Mutating a minibinder against a DUF2442 domain-containing protein

The target was a DUF2442 domain-containing protein from Streptomycetaceae.

Target sequence: MSTAFDLDVWVREARRTPFPFTLSGVLFELPPAGELDKELLKKVNLDAPSATDIETLLKAGLGEQWPRFDEIPVPLAALGELFRQWQKHEGTPLGESPASTDS

Starting binder sequence: SPREFKRLEQDIAIQAYKFLTRLFARFGIEAVIKRFDHILRRASRDNLIAFRQALKELLRETRDRELRRVLRRNIRRAKRKIAAS

All structures and binding effects described here were predicted by a model, and none was measured in an experiment.

The first variant carried R35L, in the binder's second helix, where Arg35 only grazed the target's Leu46. With this mutation, the modelled complex appeared about as stable as the starting one. The variant could not be placed reliably on the target, so the leucine's contacts were unknown. The starting design remained the current lead.

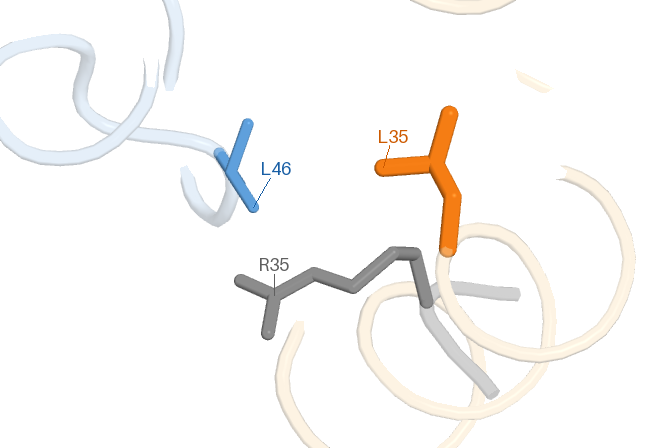
R35L beside target Leu46, with the old side chain in gray, the new one in orange and the target in blue. The close-ups each come from a single predicted structure, whose polar contacts are dashed; the text follows the consensus of the predictions, so the two can differ.

A16M/Y17F changed two neighbors in the binder's first helix. Both had rested on target Pro49, and Tyr17 also hydrogen-bonded to the backbone of target Leu46 and Asp47. Binding was expected to be stronger, and this variant became the current lead. Met16 reached target Pro49, Asp53, Ile54, Leu57 and Phe83, while Phe17 kept Pro49 but gave up the hydrogen bonds. Elsewhere, binder Arg35 gained a salt bridge to target Asp47, and binder Leu20 lost target Val44. Filling a largely hydrophobic hollow that alanine could not reach was a plausible benefit, although neither mutation was tried alone.

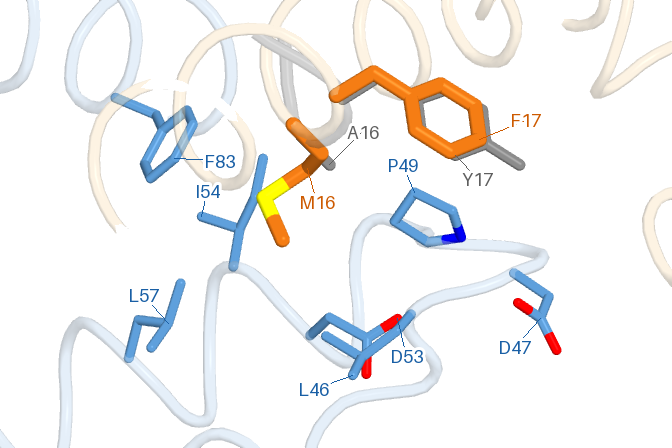
A16M/Y17F among target Leu46, Asp47, Pro49, Asp53, Ile54, Leu57 and Phe83.

Next came L8Y, at a first-helix leucine that lay against target Leu76 and Ala77. Predicted binding was essentially unaffected, and the mutation was not kept. Tyrosine met the same two residues, suggesting that the site had room for a ring but little extra to offer it.

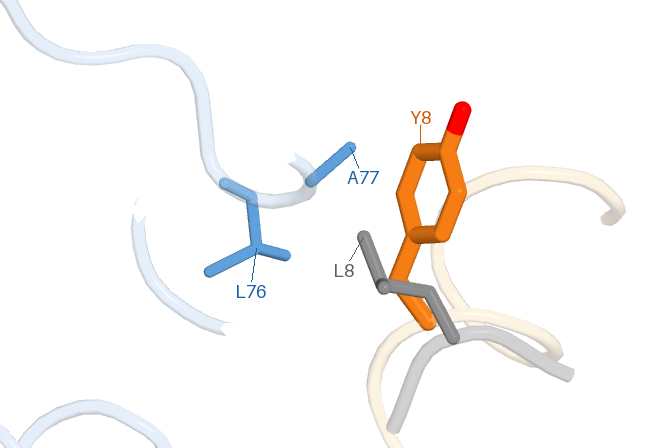
L8Y beside target Leu76 and Ala77.

L8K/E61D replaced the same leucine along with Glu61, a third-helix residue with no lasting target contact. The modelled complex appeared less stable than the current lead's. Neither new side chain held on to the target, and binder Arg35 lost its salt bridge, although binder Arg63 gained one with target Glu96. A charged lysine probably suited the hydrophobic Leu76 and Ala77 patch less well than leucine or tyrosine, but E61D may have contributed.

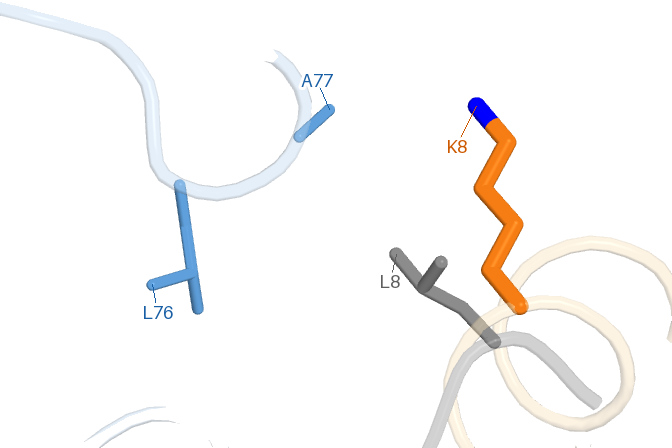
L8K beside target Leu76 and Ala77.

K18L altered a first-helix lysine that brushed target Gln87. For this variant, binding was expected to be on par with the current lead's, and it was set aside. Leucine made equally faint contact, so the position seemed too peripheral to reward a hydrophobic side chain.

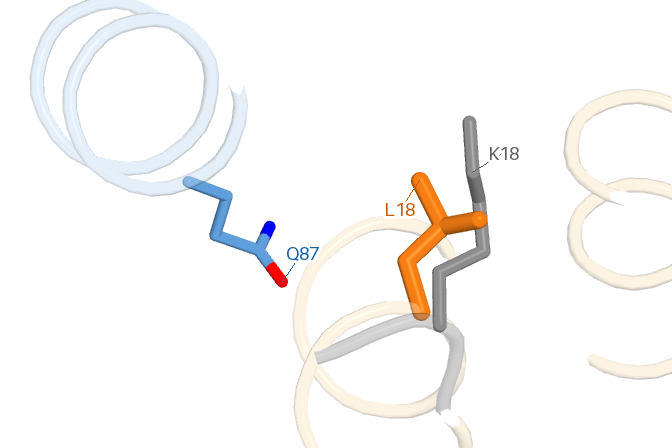
K18L near target Gln87.

R63K fell in a binder loop, where the current lead's Arg63 had no consistent partner on the target. It left predicted binding about the same and was not adopted. Lysine preserved the positive charge and only skimmed target Leu94, which probably explained the lack of effect.

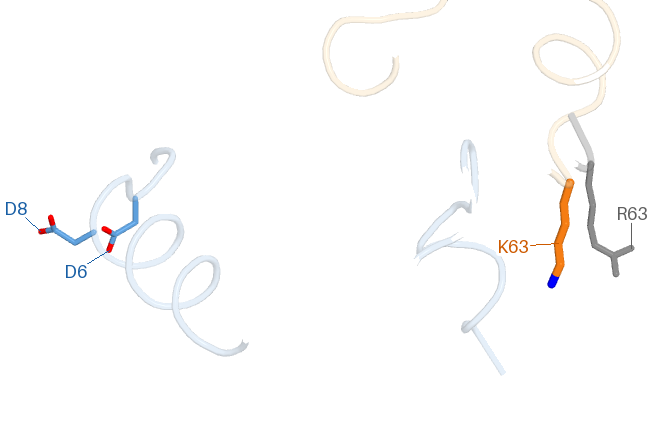
R63K with target Asp6 and Asp8.

M16I/K18R changed binder Met16, seated among target Pro49, Asp53, Ile54, Leu57 and Phe83, and binder Lys18, at the edge of target Gln87. The predicted complex appeared as stable as that of the current lead, which stayed in place. Ile16 kept Pro49, Ile54 and Phe83 and added target Ser50, while Arg18 stayed marginal. Isoleucine's shorter, branched side chain apparently covered enough of the hollow, at least in this pairing.

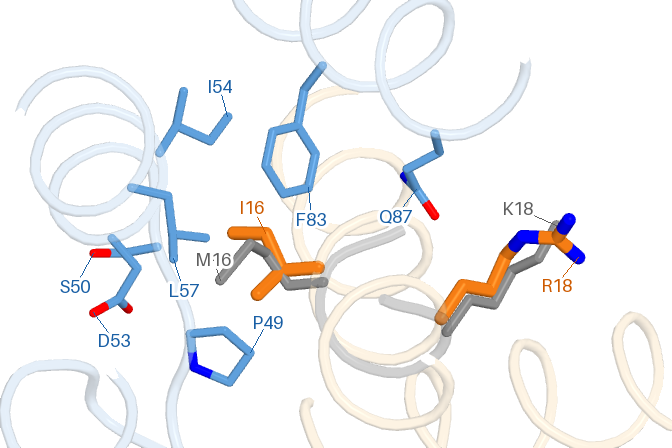
M16I/K18R with target Pro49, Ser50, Asp53, Ile54, Leu57, Phe83 and Gln87.

In F17H/N47M, the binder residues replaced were Phe17, on target Pro49, and third-helix Asn47, on target Ala48. Binding was expected to be far weaker than the current lead's. No dependable bound structure emerged, so contacts could not explain the drop. A smaller, more polar histidine may have been a poor partner for the proline ring, but either mutation could have been responsible.

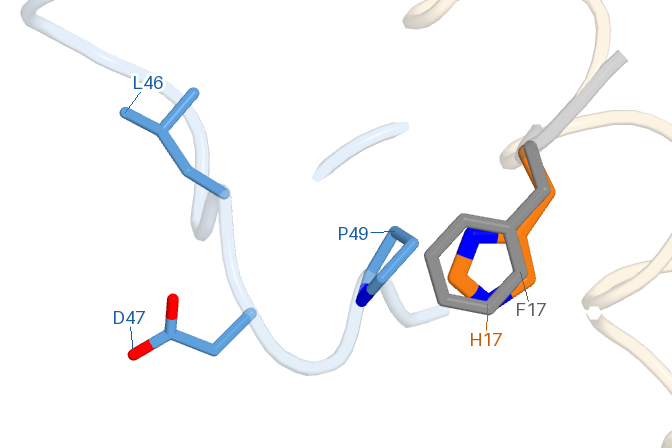
F17H near target Leu46, Asp47 and Pro49.

A25M/D64K involved two binder residues without persistent target contacts, one in the first helix and one in a loop. Predicted binding was unchanged, and the pair was not carried forward. Met25 lightly touched target Leu94 and Gly95, Lys64 leaned on target Glu96, and binder Gln15 lost a backbone hydrogen bond to target Gln87. These small gains and losses may have cancelled out.

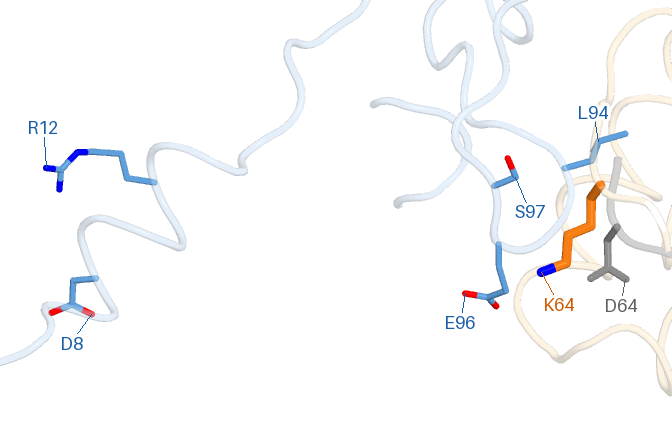
D64K with target Asp8, Arg12, Leu94, Glu96 and Ser97.

N47D/D64L replaced binder Asn47, which sat against target Ala48, and Asp64, which had no regular partner. Carrying both mutations, the modelled complex appeared less stable than the current lead's. Neither new residue engaged the target, and the binder shifted, with its Gln15 losing target Phe83 and its Ile12 losing target Ser50. Both variants that removed Asn47 had fared worse, hinting that it mattered, though each included a second mutation.

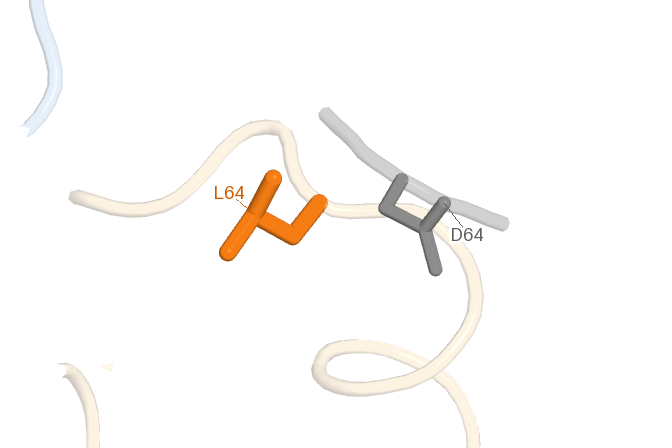
D64L, with the old binder laid onto the new pose and no target residue close enough to draw.

R35L was then made in the A16M/Y17F background, where binder Arg35 touched target Leu46 and formed a salt bridge with target Asp47. Binding was expected to be stronger, making A16M/Y17F/R35L the current lead. Leu35 kept the Leu46 contact without the salt bridge, the binder shifted, and its Arg26 paired with target Glu90. Leucine against leucine may have allowed a better overall fit. The same mutation had been neutral in the starting design, so its value apparently depended on the changes at positions 16 and 17.

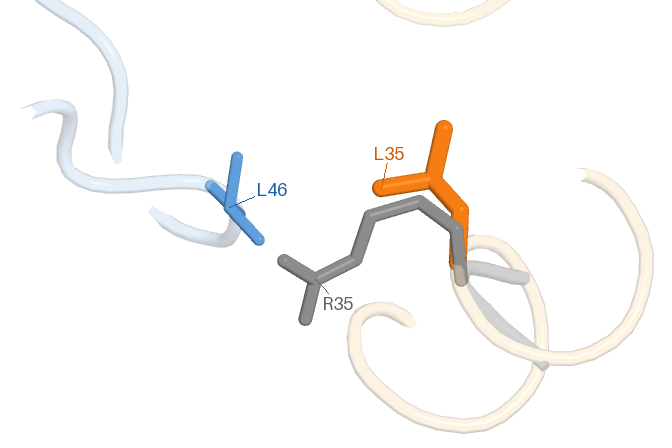
R35L beside target Leu46, with the old binder laid onto the new pose.

E66Q removed a negative charge from the binder's fourth helix, where Glu66 made no sustained contact with the target. Computed binding was unaffected, and the current lead stood. Gln66 found no partner either, as might be expected outside the interface.

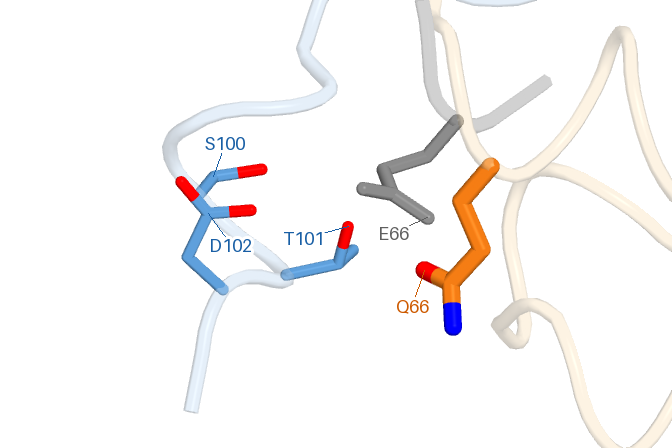
E66Q with target Ser100, Thr101 and Asp102.

R26Y/H38Y put tyrosines into the binder's first and second helices. Arg26 had touched target Gly34 and paired with target Glu90, while lying near the like charge of target Arg16. His38 had hydrogen-bonded to target Asp47. The predicted complex appeared less stable than the current lead's. Tyr26 lay on target Ala33 and Gly34, and Tyr38 on target Leu46 and Asp47, but both polar interactions were gone. The added packing probably failed to repay those losses, though the two effects could not be separated.

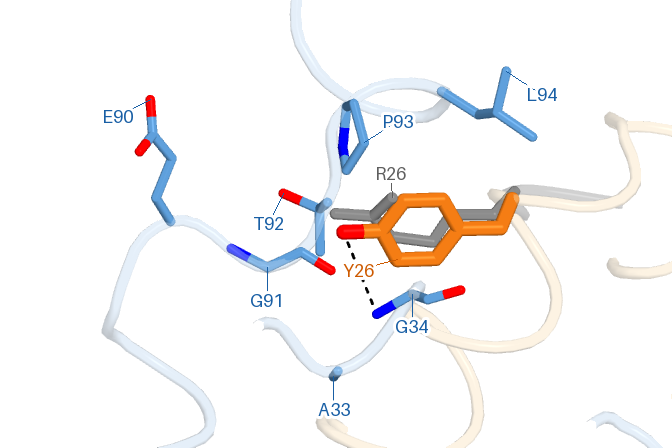
R26Y with target Ala33, Gly34 and the stretch from Glu90 to Leu94.

Q15I changed a first-helix glutamine that pressed against target Phe83 and Arg84 and hydrogen-bonded to target Gln87. For this variant, binding was expected to be far weaker than the current lead's. Its position on the target was too uncertain to assign contacts. Isoleucine has no side-chain hydrogen-bonding group and is bulkier near the backbone, so both chemistry and shape may have counted against it.

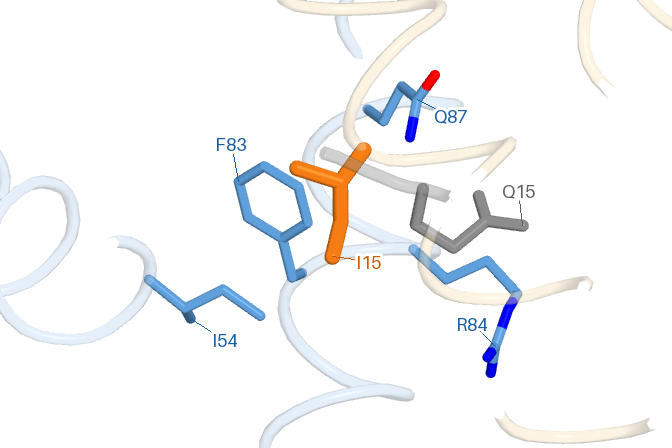
Q15I laid onto the earlier design's pose, with target Ile54, Phe83, Arg84 and Gln87.

One helical turn along, F19N replaced a ring surrounded by target Ala33, Leu36, Leu57, Phe83 and Gln87. Predicted binding was greatly diminished, and the model gave no trustworthy arrangement for the complex. A small, polar asparagine would likely have left this mostly hydrophobic pocket underfilled, with few partners for its amide.

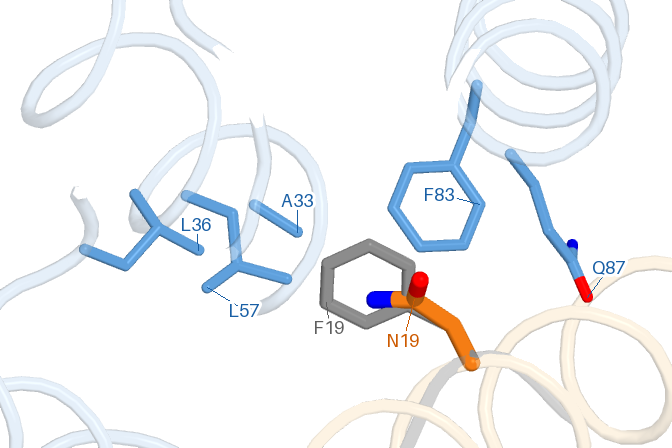
F19N laid onto the earlier design's pose, with target Ala33, Leu36, Leu57, Phe83 and Gln87.

L20I reshaped the next binder residue, which rested on target Leu46. The modelled complex appeared as stable as the current lead's, so leucine stayed. Ile20 kept that contact, suggesting that either hydrophobic shape would serve. Binder Arg26 traded its salt bridge for a hydrogen bond to the backbone of target Gly34, and binder His38 lost its bond to target Asp47, with no evident net cost.

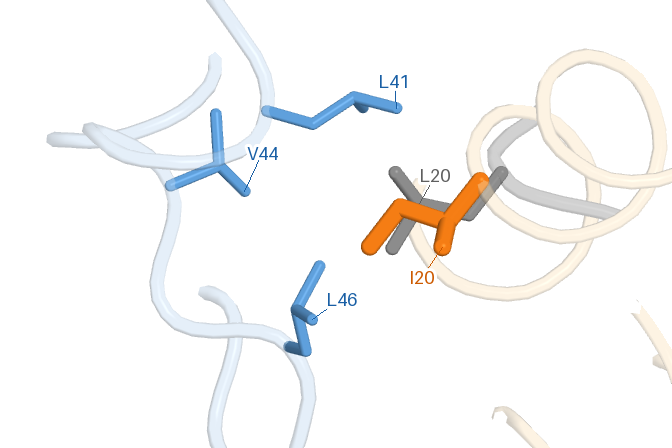
L20I near target Leu41, Val44 and Leu46.

E66R reversed the charge of binder Glu66, which had no firm contact with the target. Binding was expected to match the current lead's, and the mutation was dropped. Arginine was just as unengaged, so negative, neutral and positive side chains all seemed acceptable here.

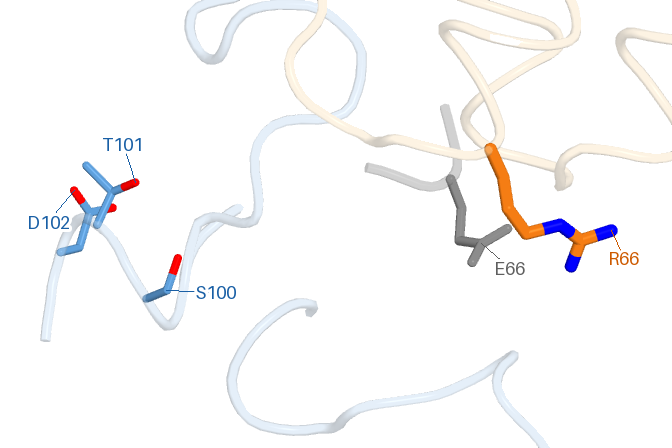
E66R with target Ser100, Thr101 and Asp102.

L23Q put a polar side chain into the first helix, where binder Leu23 lay against target Leu41. Predicted binding was enhanced, and the mutation joined the current lead. Gln23 still touched Leu41, binder Phe19 and Phe27 now reached it too, and binder Leu20 regained target Val44. No new hydrogen bond accounted for the gain, so glutamine may have helped by letting its neighbors settle closer.

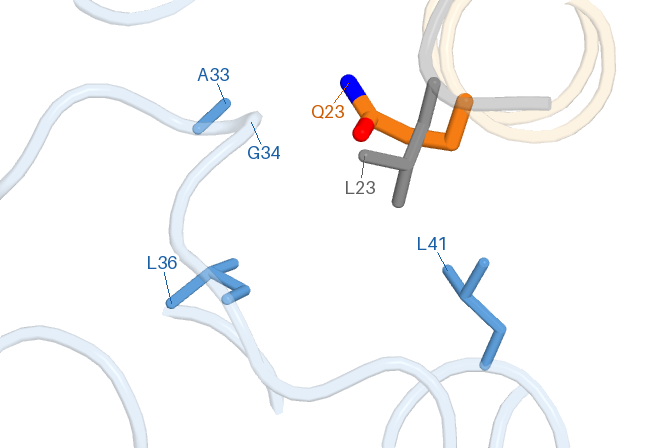
L23Q among target Ala33, Gly34, Leu36 and Leu41.

I12Y/H38L changed first-helix Ile12, nestled among target Ser50, Ala51, Ile54 and Leu76, and binder His38, which touched target Leu46 and hydrogen-bonded to target Asp47. The modelled complex appeared far less stable than the current lead's. Tyr12 lost Ser50 but reached target Gly80 and hydrogen-bonded to the Leu76 backbone, while Leu38 kept only Leu46. Binder Leu20, Arg22 and Gln23 lost their respective contacts with target Val44, Leu94 and Leu41. The large ring may have disturbed the seating of the helix, though the missing Asp47 bond could also have mattered.

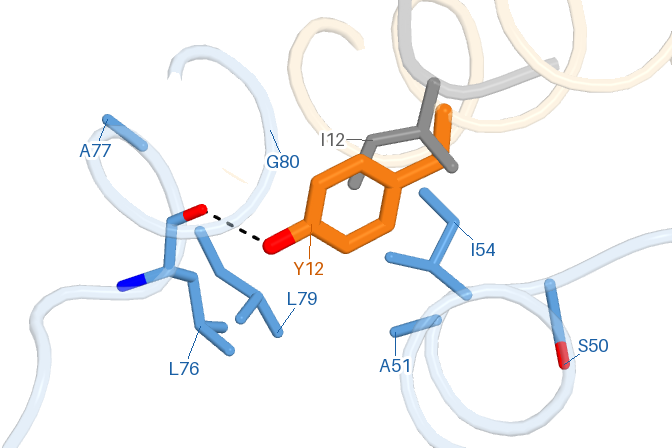
I12Y among target Ser50, Ala51, Ile54, Leu76, Ala77, Leu79 and Gly80.

The best design overall was A16M/Y17F/L23Q/R35L. It was predicted to bind far better than the starting design, and its interface was modelled with confidence.

Final binder sequence: SPREFKRLEQDIAIQMFKFLTRQFARFGIEAVIKLFDHILRRASRDNLIAFRQALKELLRETRDRELRRVLRRNIRRAKRKIAAS

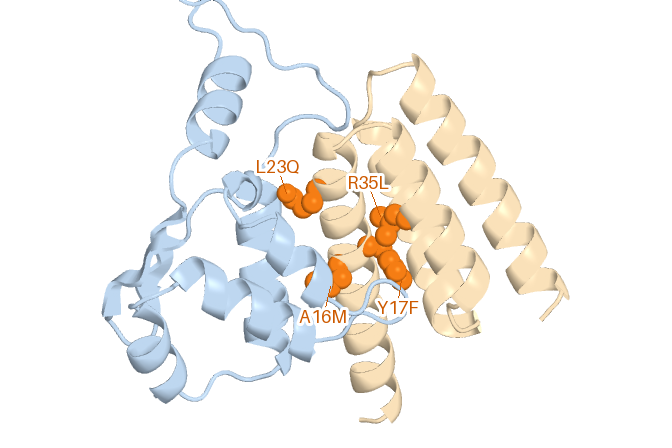
The final complex, with the target in pale blue, the binder in pale orange and the side chains of A16M/Y17F/L23Q/R35L as orange spheres.

For this target, the predictions favored a first helix with a mostly hydrophobic face. Binder Phe5, Leu8 and Ile12 gathered around target Leu76, with tyrosine also tolerated at position 8. Position 16 suited methionine, or apparently isoleucine, against target Pro49, Ile54 and Phe83. Binder Phe17 covered that proline, and Phe19 supplied a large ring against target Leu57 and Phe83. Binder Leu20, Phe24, Phe27 and second-helix Leu35 extended the packing over target Leu41 and Leu46, while binder Arg22, Leu58, Thr62 and Leu67 surrounded target Leu94.

The predictions also favored polar residues in particular places: binder Gln15 beside target Phe83 and Arg84, Gln23 beside target Leu41, and His38 and Arg42 offering a hydrogen bond and a salt bridge to target Asp47. The clearest things to avoid were isoleucine at binder position 15 and asparagine at 19. Paired mutations argued, less directly, against lysine at 8, tyrosine at 12 or 26, histidine at 17, and replacing the binder's His38 or Asn47. The changes tried at peripheral positions 18, 25, 63, 64 and 66 brought no predicted gain.